The target is the hydrogenase maturation factor HypA from Helicobacter.

Target sequence: MHEYSIVASLIQMCESHAKEHNAASIAKVCIAVGERSGVDSALVKSAFETFRLDSPLCQNTILEIQSQSVELECRDCGHYFQAQNLTYSTCPQCQSHNVIIAKGKELHLLSLELDIQS

Starting minibinder sequence: QINDNGEPRLRVDIDARVPGPNMRADIKSFYEQQLRDAGGLSPAEVSRIAAEKADAMMRRIAREQGPEYVLNQ

Predicted structure:
């Protein structure tokens, strides 16, 4: 997982959404970093500070980073649940051990706050 | 909502995965979009200049984070 690659993509996604809404600028970007993503949040912040200077829309943008907990899926019954402790490998609905990680392995753009031209 | 300068502010909920499979290509794409948005360049000029900027950024990243960072996928 390469934080500079992710941030380059992130800013483009943010700009695309901002343009759809005719925003004057992007005030805030909120992302979630999955606990199992292998992504270094401090490096994401550093990369964002580097690339935002080359984006007219992101000159003063605040980056908010949240942690995304692991979410599991039972492959036998399809139930989705969060891992709280060592029992995450057992489905709480059907008691199956056939469980996979469904979320928490990626970085997500959650929301934007846009400054709109009046 | 109103920002600190009295201008309207809009919150947009998205929740979309952010991909990042290829560092050089993603960085080049970022620069291509900045150059397209600025205007005044042909598609060929956009691609060439974005490639130059991406290569320069790759060298900077390698210097700051170590060469293994830019070579490991």
């Amino acid at each position: 997982m390469h934080e500079y690659s992710i941030v380059a993509s992130l800013i483009q996604m943010c700009e695309s959404h901002a343009k759809e809404h005719n925003a004057a600028s992007i005030a805030k970007v909120c992302i979630a970093v999955g606990e199992r993503s292998g992504v270094d949040s401090a490096l994401v912040k550093s990369a964002f500070e580097t690339f935002r200077l080359d984006s007219p829309l992101c000159q003063n943008t605040i980056l908010e980073i949240q942690s995304q907990s692991v979410e599991l899926e039972c492959r036998d019954c399809g139930h989705y649940f969060q891992a709280q402790n060592l029992t995450y490998s057992t489905c709480p609905q059907c008691q199956s051990h056939n469980v996979i990680i469904a979320k928490g392995k990626e970085l997500h753009l959650l929301s934007l706050e846009l400054d709109i031209q009046s | 909502q109103i920002n600190d300068n009295g201008e309207p502010r809009l919150r947009v909920d998205i929740d979309a995965r952010v991909p990042g499979p290829n560092m050089r290509a993603d960085i080049k794409s970022f620069y291509e979009q900045q150059l397209r948005d600025a205007g005044g360049l042909s598609p060929a000029e956009v691609s060439r200049i974005a490639a130059e900027k991406a290569d320069a950024m790759m060298r900077r990243i390698a210097r700051e984070q170590g060469p293994e960072y830019v070579l490991n996928q």

Nothing here has been measured in a laboratory: the structures and every effect on binding are a model's predictions.

## Step 1: Gln65→Val

Gln65→Val, in the binder's second helix, ranks higher than the starting design. The glutamine only grazes target Tyr4 and Leu43, whereas valine packs against both, and binder Tyr69 gains a hydrogen bond to the backbone of target Tyr4. A compact hydrophobic side chain probably suits this aromatic and aliphatic patch better than a flexible amide. The Val65 design becomes the incumbent, the best design so far and the one on which the next edit is made.

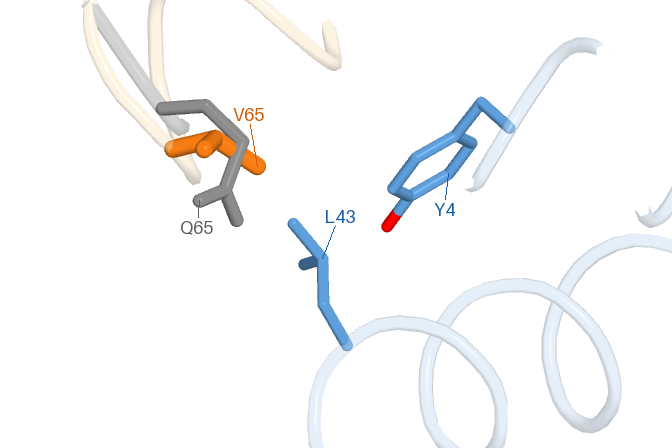
Gln65→Val beside target Tyr4 and Leu43, with the old side chain in gray, the new one in orange and target residues in blue. These views use one predicted model apiece and draw its polar contacts as dashes; the text counts only contacts that most of the models share.

## Step 2: Val18→Leu

Val18→Leu, in the loop after the binder's second strand, is predicted to diminish binding sharply. Valine nestles among target Ile6, Ser9, Leu10, Met13, Leu107, His108 and Leu109, with its backbone hydrogen-bonded to that of Leu107. With leucine, the model cannot place the binder reliably. Both residues are hydrophobic, so the likely problem is fit: leucine is longer and branches farther from the backbone. Val18 stays.

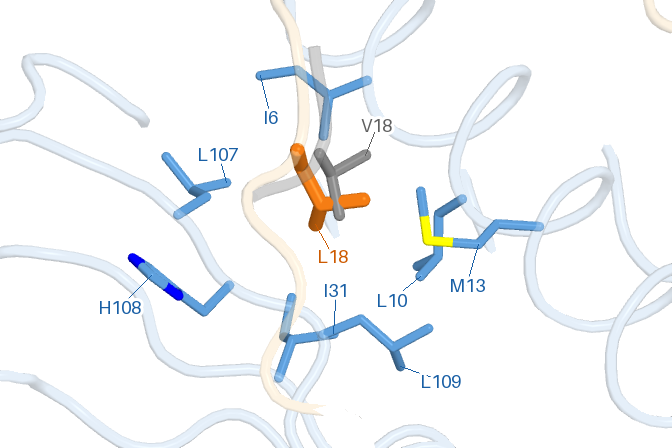
Val18→Leu among target Ile6, Leu10, Met13, Ile31 and Leu107 to Leu109.

## Step 3: Ala16→Glu

With Ala16→Glu, in the second strand, the modelled interaction is about as strong as before. Alanine contributes a backbone hydrogen bond with target Leu109. Glutamate keeps it, lies against target Met13 and hydrogen-bonds to target His17. The extra contacts bring no clear benefit, perhaps because drawing a carboxylate partly out of water offsets them. The incumbent keeps alanine.

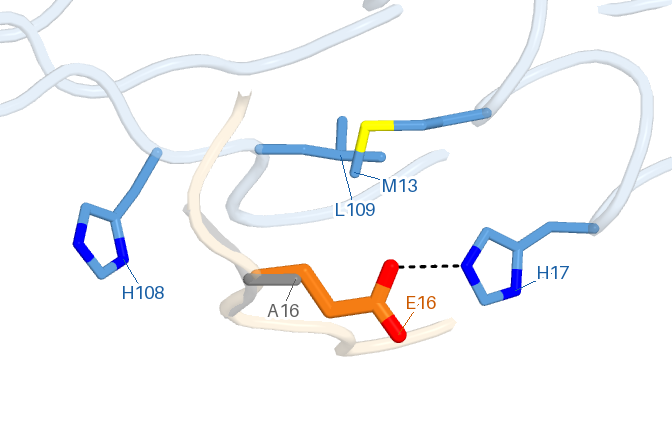
Ala16→Glu with target Met13, His17, His108 and Leu109.

## Step 4: Asp15→Glu

Asp15→Glu, next door on the same strand, ranks about level with the incumbent. The longer acid trades a hydrogen bond to target His108 for a salt bridge with target Lys103, and binder Arg17 stops resting on that histidine. Backbone pairing with target Leu109 and Leu110 survives, and may matter more than either side-chain contact. The edit is not carried forward.

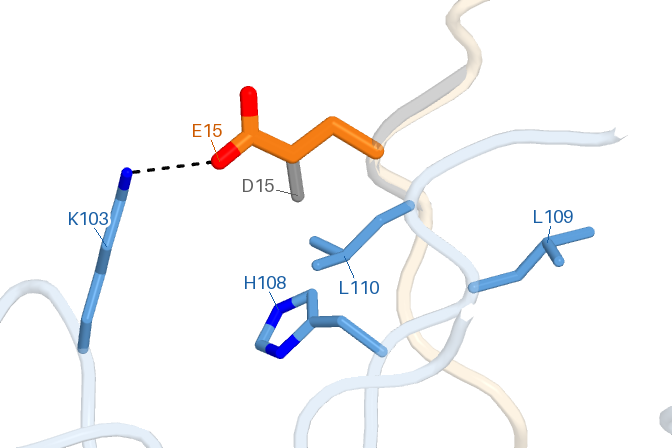
Asp15→Glu with target Lys103, His108, Leu109 and Leu110.

## Step 5: Val18→Trp

Val18→Trp makes the design far less likely to bind, by the model. Valine's snug seat between a target helix and the strand carrying target Leu107 to Leu109 gives way to a complex too uncertain to interpret. Together with the leucine result, this suggests a pocket with little spare room, and too little for an indole ring. Valine is retained.

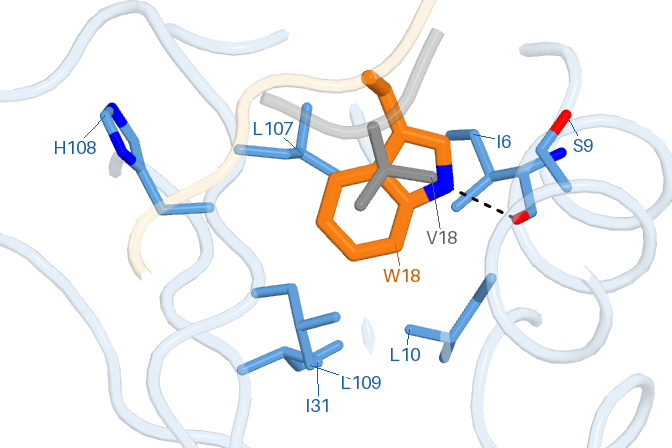
Val18→Trp among target Ile6, Ser9, Leu10, Ile31 and Leu107 to Leu109.

## Step 6: Met23→Gln

The modelled interaction gets much weaker with Met23→Gln, in the binder's first helix. Methionine lies across target His2, Tyr4 and Ser5, while glutamine holds on to only Ser5. Elsewhere, binder Tyr69 loses its hydrogen bonds to target Glu3, and binder Arg9 its salt bridge with target Glu113. The two side chains are similar in length, so methionine's nonpolar character is probably what suits the target's N-terminal end. Met23 stays.

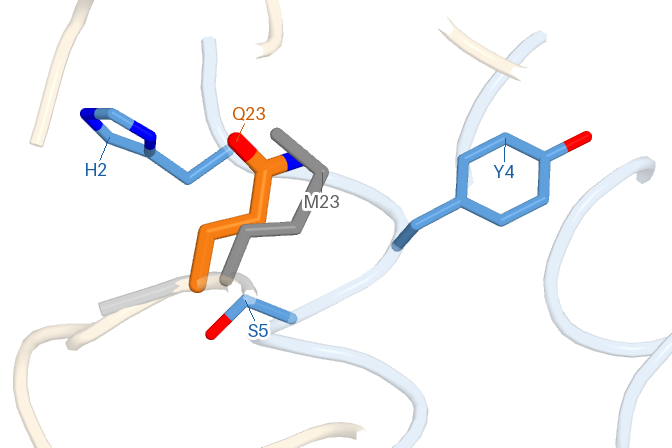
Met23→Gln beside target His2, Tyr4 and Ser5.

## Step 7: Leu10→Ile

Leu10→Ile, in the first strand, has little predicted effect on binding. Either isomer sits against target His21 and Ile116 and pairs its backbone with target Leu114, although the variant loses the salt bridge from binder Arg9 to target Glu113. This site apparently tolerates a change in branching when size and hydrophobicity are preserved. The incumbent stands.

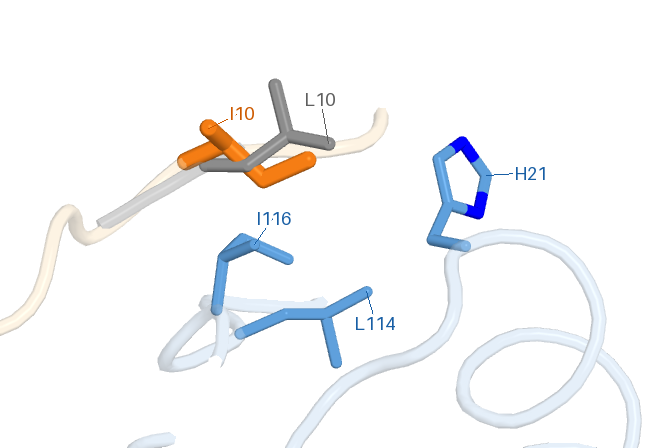
Leu10→Ile with target His21, Leu114 and Ile116.

## Step 8: Gly20→Leu

Gly20→Leu, in the loop leading to the first helix, ranks far lower. Glycine's backbone hydrogen-bonds to target Ser5; the leucine variant has no dependable docking geometry. Glycine can approach a surface closely and adopt backbone angles that strain other residues, so leucine may crowd the target or distort the turn. The edit is dropped.

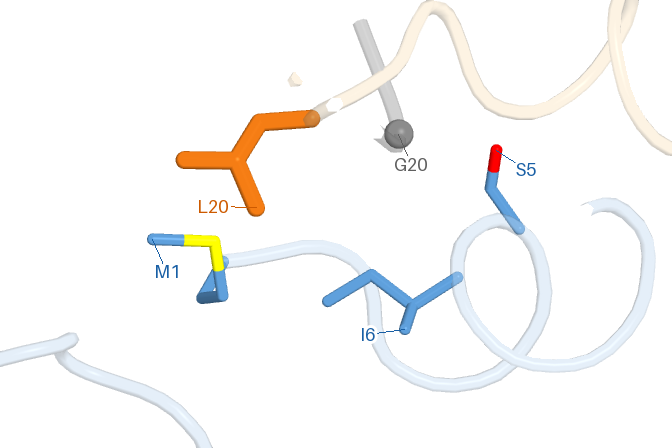
Gly20→Leu near target Met1, Ser5 and Ile6.

## Step 9: Asp37→Gln

By the model, Asp37→Gln in the first helix leaves the design about as likely to bind. Aspartate forms a salt bridge with target Lys19 but sits near the like charge of target Glu15. Neutral glutamine gives up the bridge and hydrogen-bonds to that glutamate, while binder Gln33 picks up contacts with target Gln12 and Glu15. Lost attraction and relieved repulsion plausibly cancel. Asp37 remains.

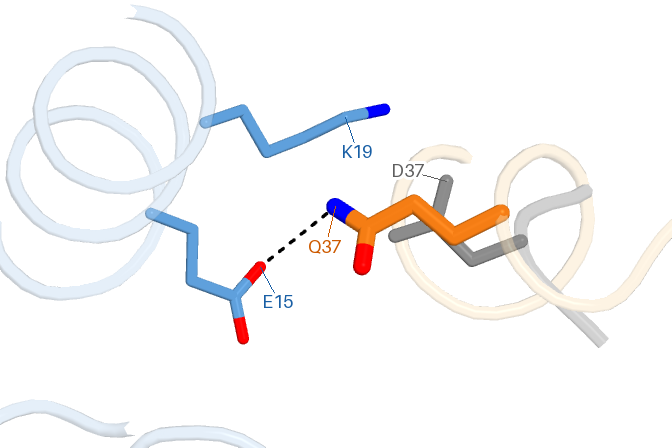
Asp37→Gln with target Glu15 and Lys19.

## Step 10: Asn22→Arg

Asn22→Arg, just before the first helix, is predicted to diminish binding greatly. Asparagine hardly reaches target Ser5, and arginine hydrogen-bonds to it through the backbone. The surrounding contacts are reshuffled: binder Pro19, Pro21 and Met23 make new ones, but binder Val18 loses target Leu109, binder Gly20 its bond to target Ser5, and binder Met23 its packing with target Tyr4. The loop may settle into a poorer fit, with the new contacts failing to repay the lost ones. The incumbent keeps Asn22.

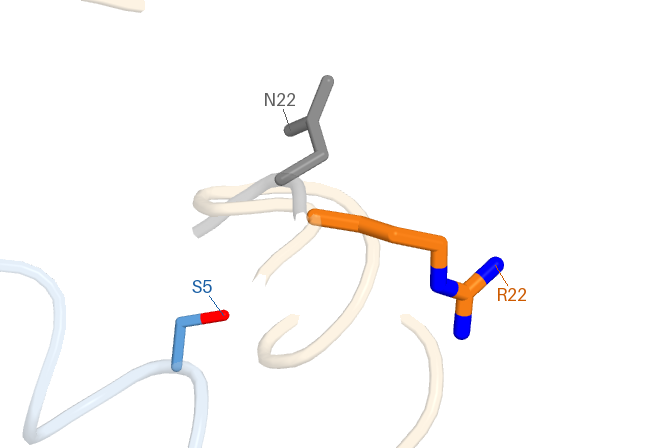
Asn22→Arg beside target Ser5.

## Step 11: Met57→Arg

Met57→Arg, in the second helix, ranks far below the incumbent. Methionine covers target Thr50 and Phe51, and with arginine the model finds no convincing arrangement of the two proteins. Binder Ile27 and Phe30 also gather around target Phe51, so the edit probably pushes a charge into a hydrophobic cluster. Methionine is kept.

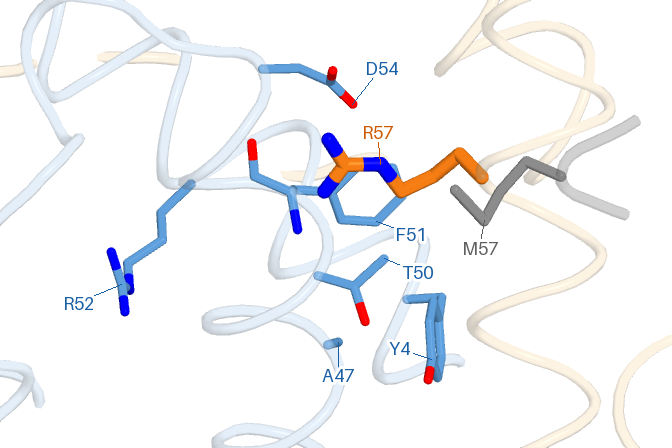
Met57→Arg, with the variant laid onto the earlier design's pose, near target Tyr4, Ala47, Thr50, Phe51, Arg52 and Asp54.

## Step 12: Asp26→His

Asp26→His, in the first helix, makes the modelled interaction much weaker. Like aspartate, histidine touches and hydrogen-bonds to target Ser5, and it adds a bond to target Ser9. Binder Pro19 now leans on that second serine instead of bonding to it, and binder Pro21 gains a backbone bond to target Ser5. These contacts do not explain so large a drop, though the ring may be too bulky here. The edit is set aside.

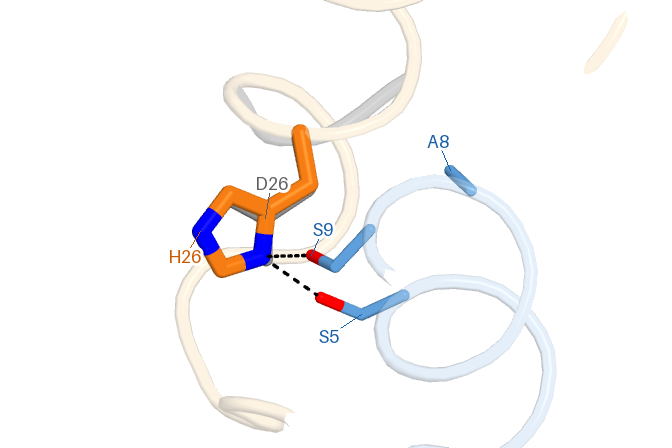
Asp26→His facing target Ser5, Ala8 and Ser9.

## Step 13: Asp26→Leu

With Asp26→Leu, the design is far less likely to bind, by the model. No trustworthy placement emerges, so there are no new contacts to read. Leucine's side chain cannot replace aspartate's hydrogen bond to target Ser5, yet histidine keeps that bond and also fares badly. One reading that fits both is that the position needs a side chain that is small as well as polar. The incumbent is unchanged.

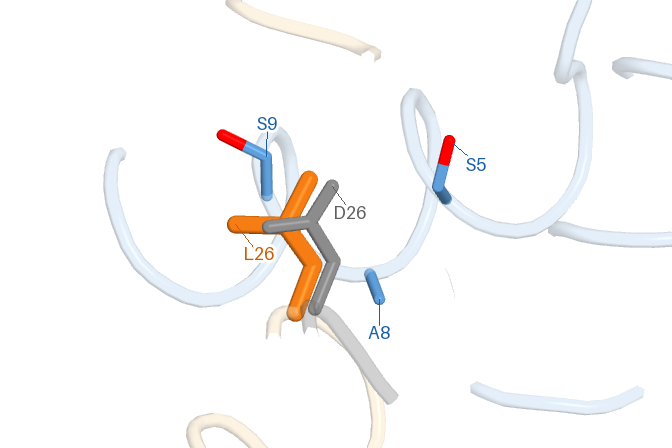
Asp26→Leu facing target Ser5, Ala8 and Ser9.

## Step 14: Phe30→Arg

Phe30→Arg, a turn farther along the first helix, is predicted to diminish binding severely. The phenyl ring fills the space among target Ile11, Gln12, Phe51 and Asp54, whereas arginine merely brushes target Ala8 and Gln12. Binder Arg17, Asp26 and Ser29 lose contacts too. A new salt bridge from binder Arg60 to target Asp54 and packing of binder Ile61 on target Phe51 do not compensate. The ring seems to be an anchor that a flexible, charged chain cannot imitate, and it stays.

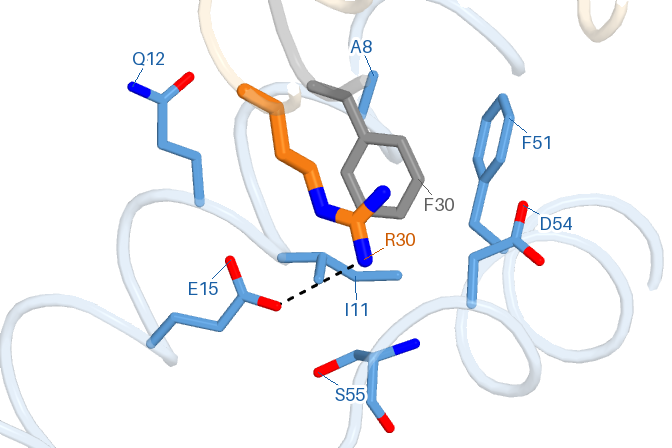
Phe30→Arg among target Ala8, Ile11, Gln12, Glu15, Phe51, Asp54 and Ser55.

## Step 15: Glu7→Lys

Glu7→Lys, in the binder's N-terminal loop, ranks about the same as the incumbent. Neither residue makes a lasting contact with the target. Even a charge reversal can matter little when the side chain is, as seems likely here, mostly surrounded by water. The edit is not adopted.

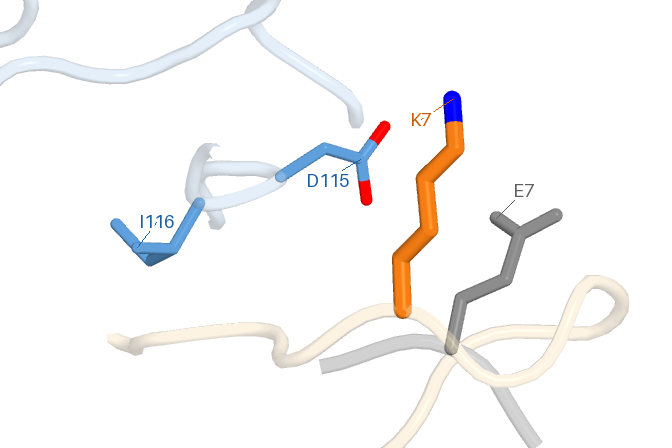
Glu7→Lys near target Asp115 and Ile116.

## Step 16: Ile61→Phe

Ile61→Phe, in the second helix, ranks much lower. Isoleucine rests against target Tyr4, but with phenylalanine the binder's position becomes uncertain. Binder Met23, Val65 and Tyr69 already surround the same tyrosine, so a larger, rigid ring may overfill the site or disturb the binder's own helix packing. Ile61 is retained.

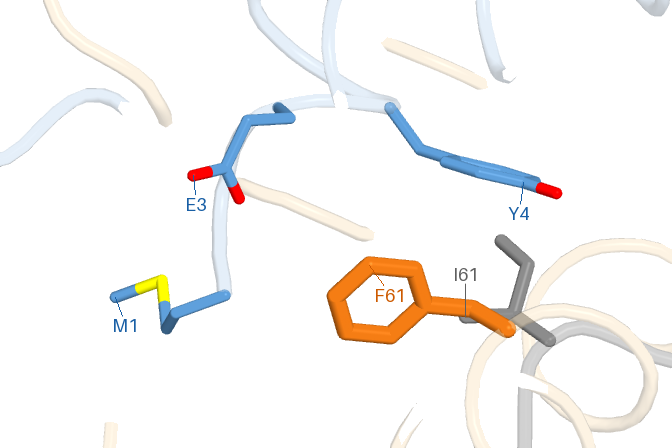
Ile61→Phe near target Met1, Glu3 and Tyr4.

## Step 17: Asp26→Thr

Asp26→Thr is predicted to boost binding. Threonine preserves the hydrogen bond and packing with target Ser5, and extends the packing to target Ala8 and Ser9. The loop's backbone bond to target Ser5 passes from binder Gly20 to Pro21, and binder Asp37 is no longer close to target Glu15. Smaller than histidine or leucine, threonine offers a hydroxyl for bonding and a methyl for packing, which probably suits this surface of short side chains. The design with Thr26 and Val65 becomes the incumbent.

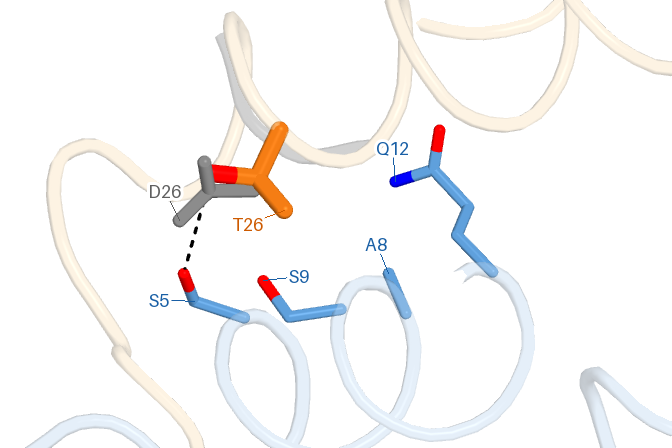
Asp26→Thr facing target Ser5, Ala8, Ser9 and Gln12.

## Step 18: Asp15→Asn

The modelled interaction hardly changes with Asp15→Asn. Target His108 loses both its hydrogen bond from this position and its packing with binder Arg17, but the backbone bonds to target Leu109 and Leu110 persist. As with glutamate, strand pairing appears to be the main contribution, and the negative charge looks dispensable. Asp15 stays.

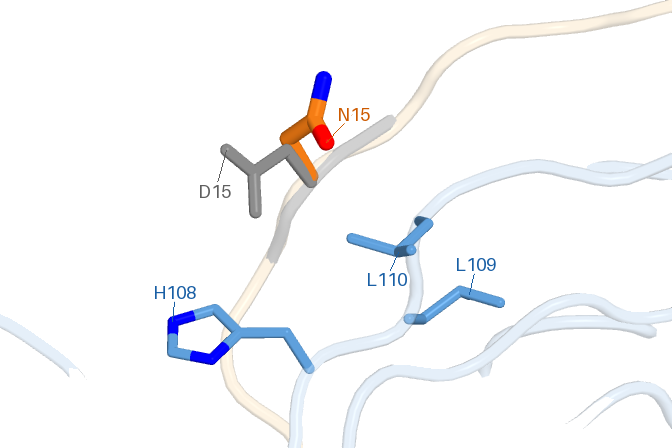
Asp15→Asn with target His108, Leu109 and Leu110.

## Step 19: Arg17→Pro

Arg17→Pro, in the second strand, ranks roughly even with the incumbent. Proline still touches target His108 but gives up arginine's packing and salt bridge with target Glu106, and binder Asp37 again lies near target Glu15. The bridge appears to add little. Proline often disrupts strands because it lacks a backbone NH, and it may be tolerated here because the pairing with the target runs through its neighbours. The incumbent keeps arginine.

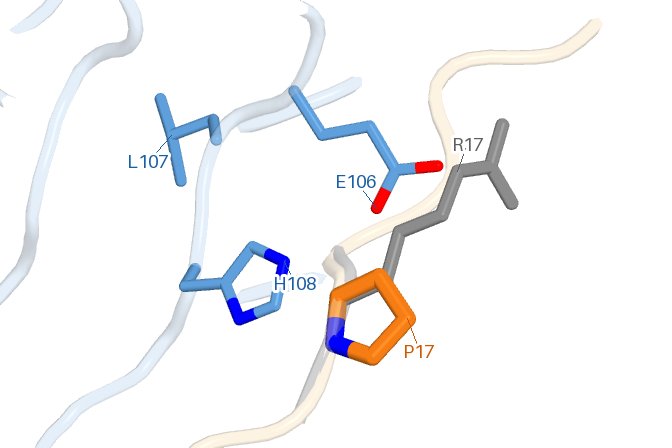
Arg17→Pro with target Glu106, Leu107 and His108.

## The final design and what HypA favors

The best design overall is the one from step 17, carrying Gln65→Val and Asp26→Thr. It ranks far higher than the start, and its interface is predicted with confidence.

Final sequence: QINDNGEPRLRVDIDARVPGPNMRATIKSFYEQQLRDAGGLSPAEVSRIAAEKADAMMRRIAREVGPEYVLNQ

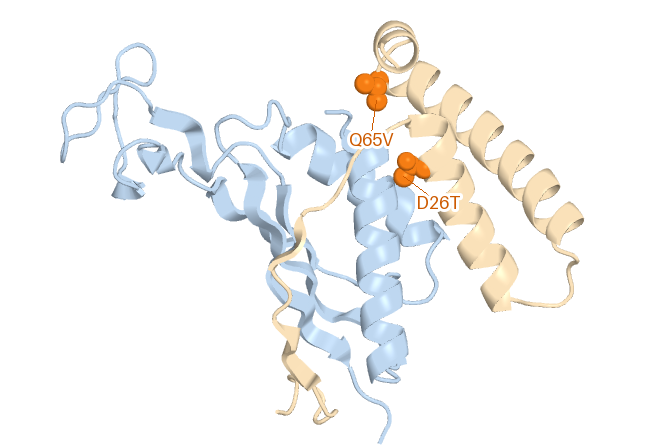
The whole final complex, with the target in pale blue, the binder in pale orange and the changed side chains, Thr26 and Val65, as orange spheres.

The predictions favor a binder whose backbone, from Pro8 to Val18, pairs along target Leu107 to Ile116. The side-chain edits tried at binder positions 10, 15, 16 and 17 make little difference, as do the charge changes at positions 7 and 37.

The sensitive positions face the target's helices. There the predictions favor a compact valine at binder position 18, phenylalanine at 30 and methionine at 57 against target Phe51, and a close-fitting hydrophobic group of binder Met23, Ile61 and Val65, joined by Tyr69, around target Tyr4. Opposite target Ser5, Ala8 and Ser9, binder position 26 does best with threonine, a small residue that both hydrogen-bonds and packs. The adjoining binder loop is best left with Gly20 and Asn22.

By the same predictions, the things to avoid are extra bulk at binder positions 18, 20, 22, 26 and 61, and polar or charged replacements for the hydrophobic residues at 23, 30 and 57.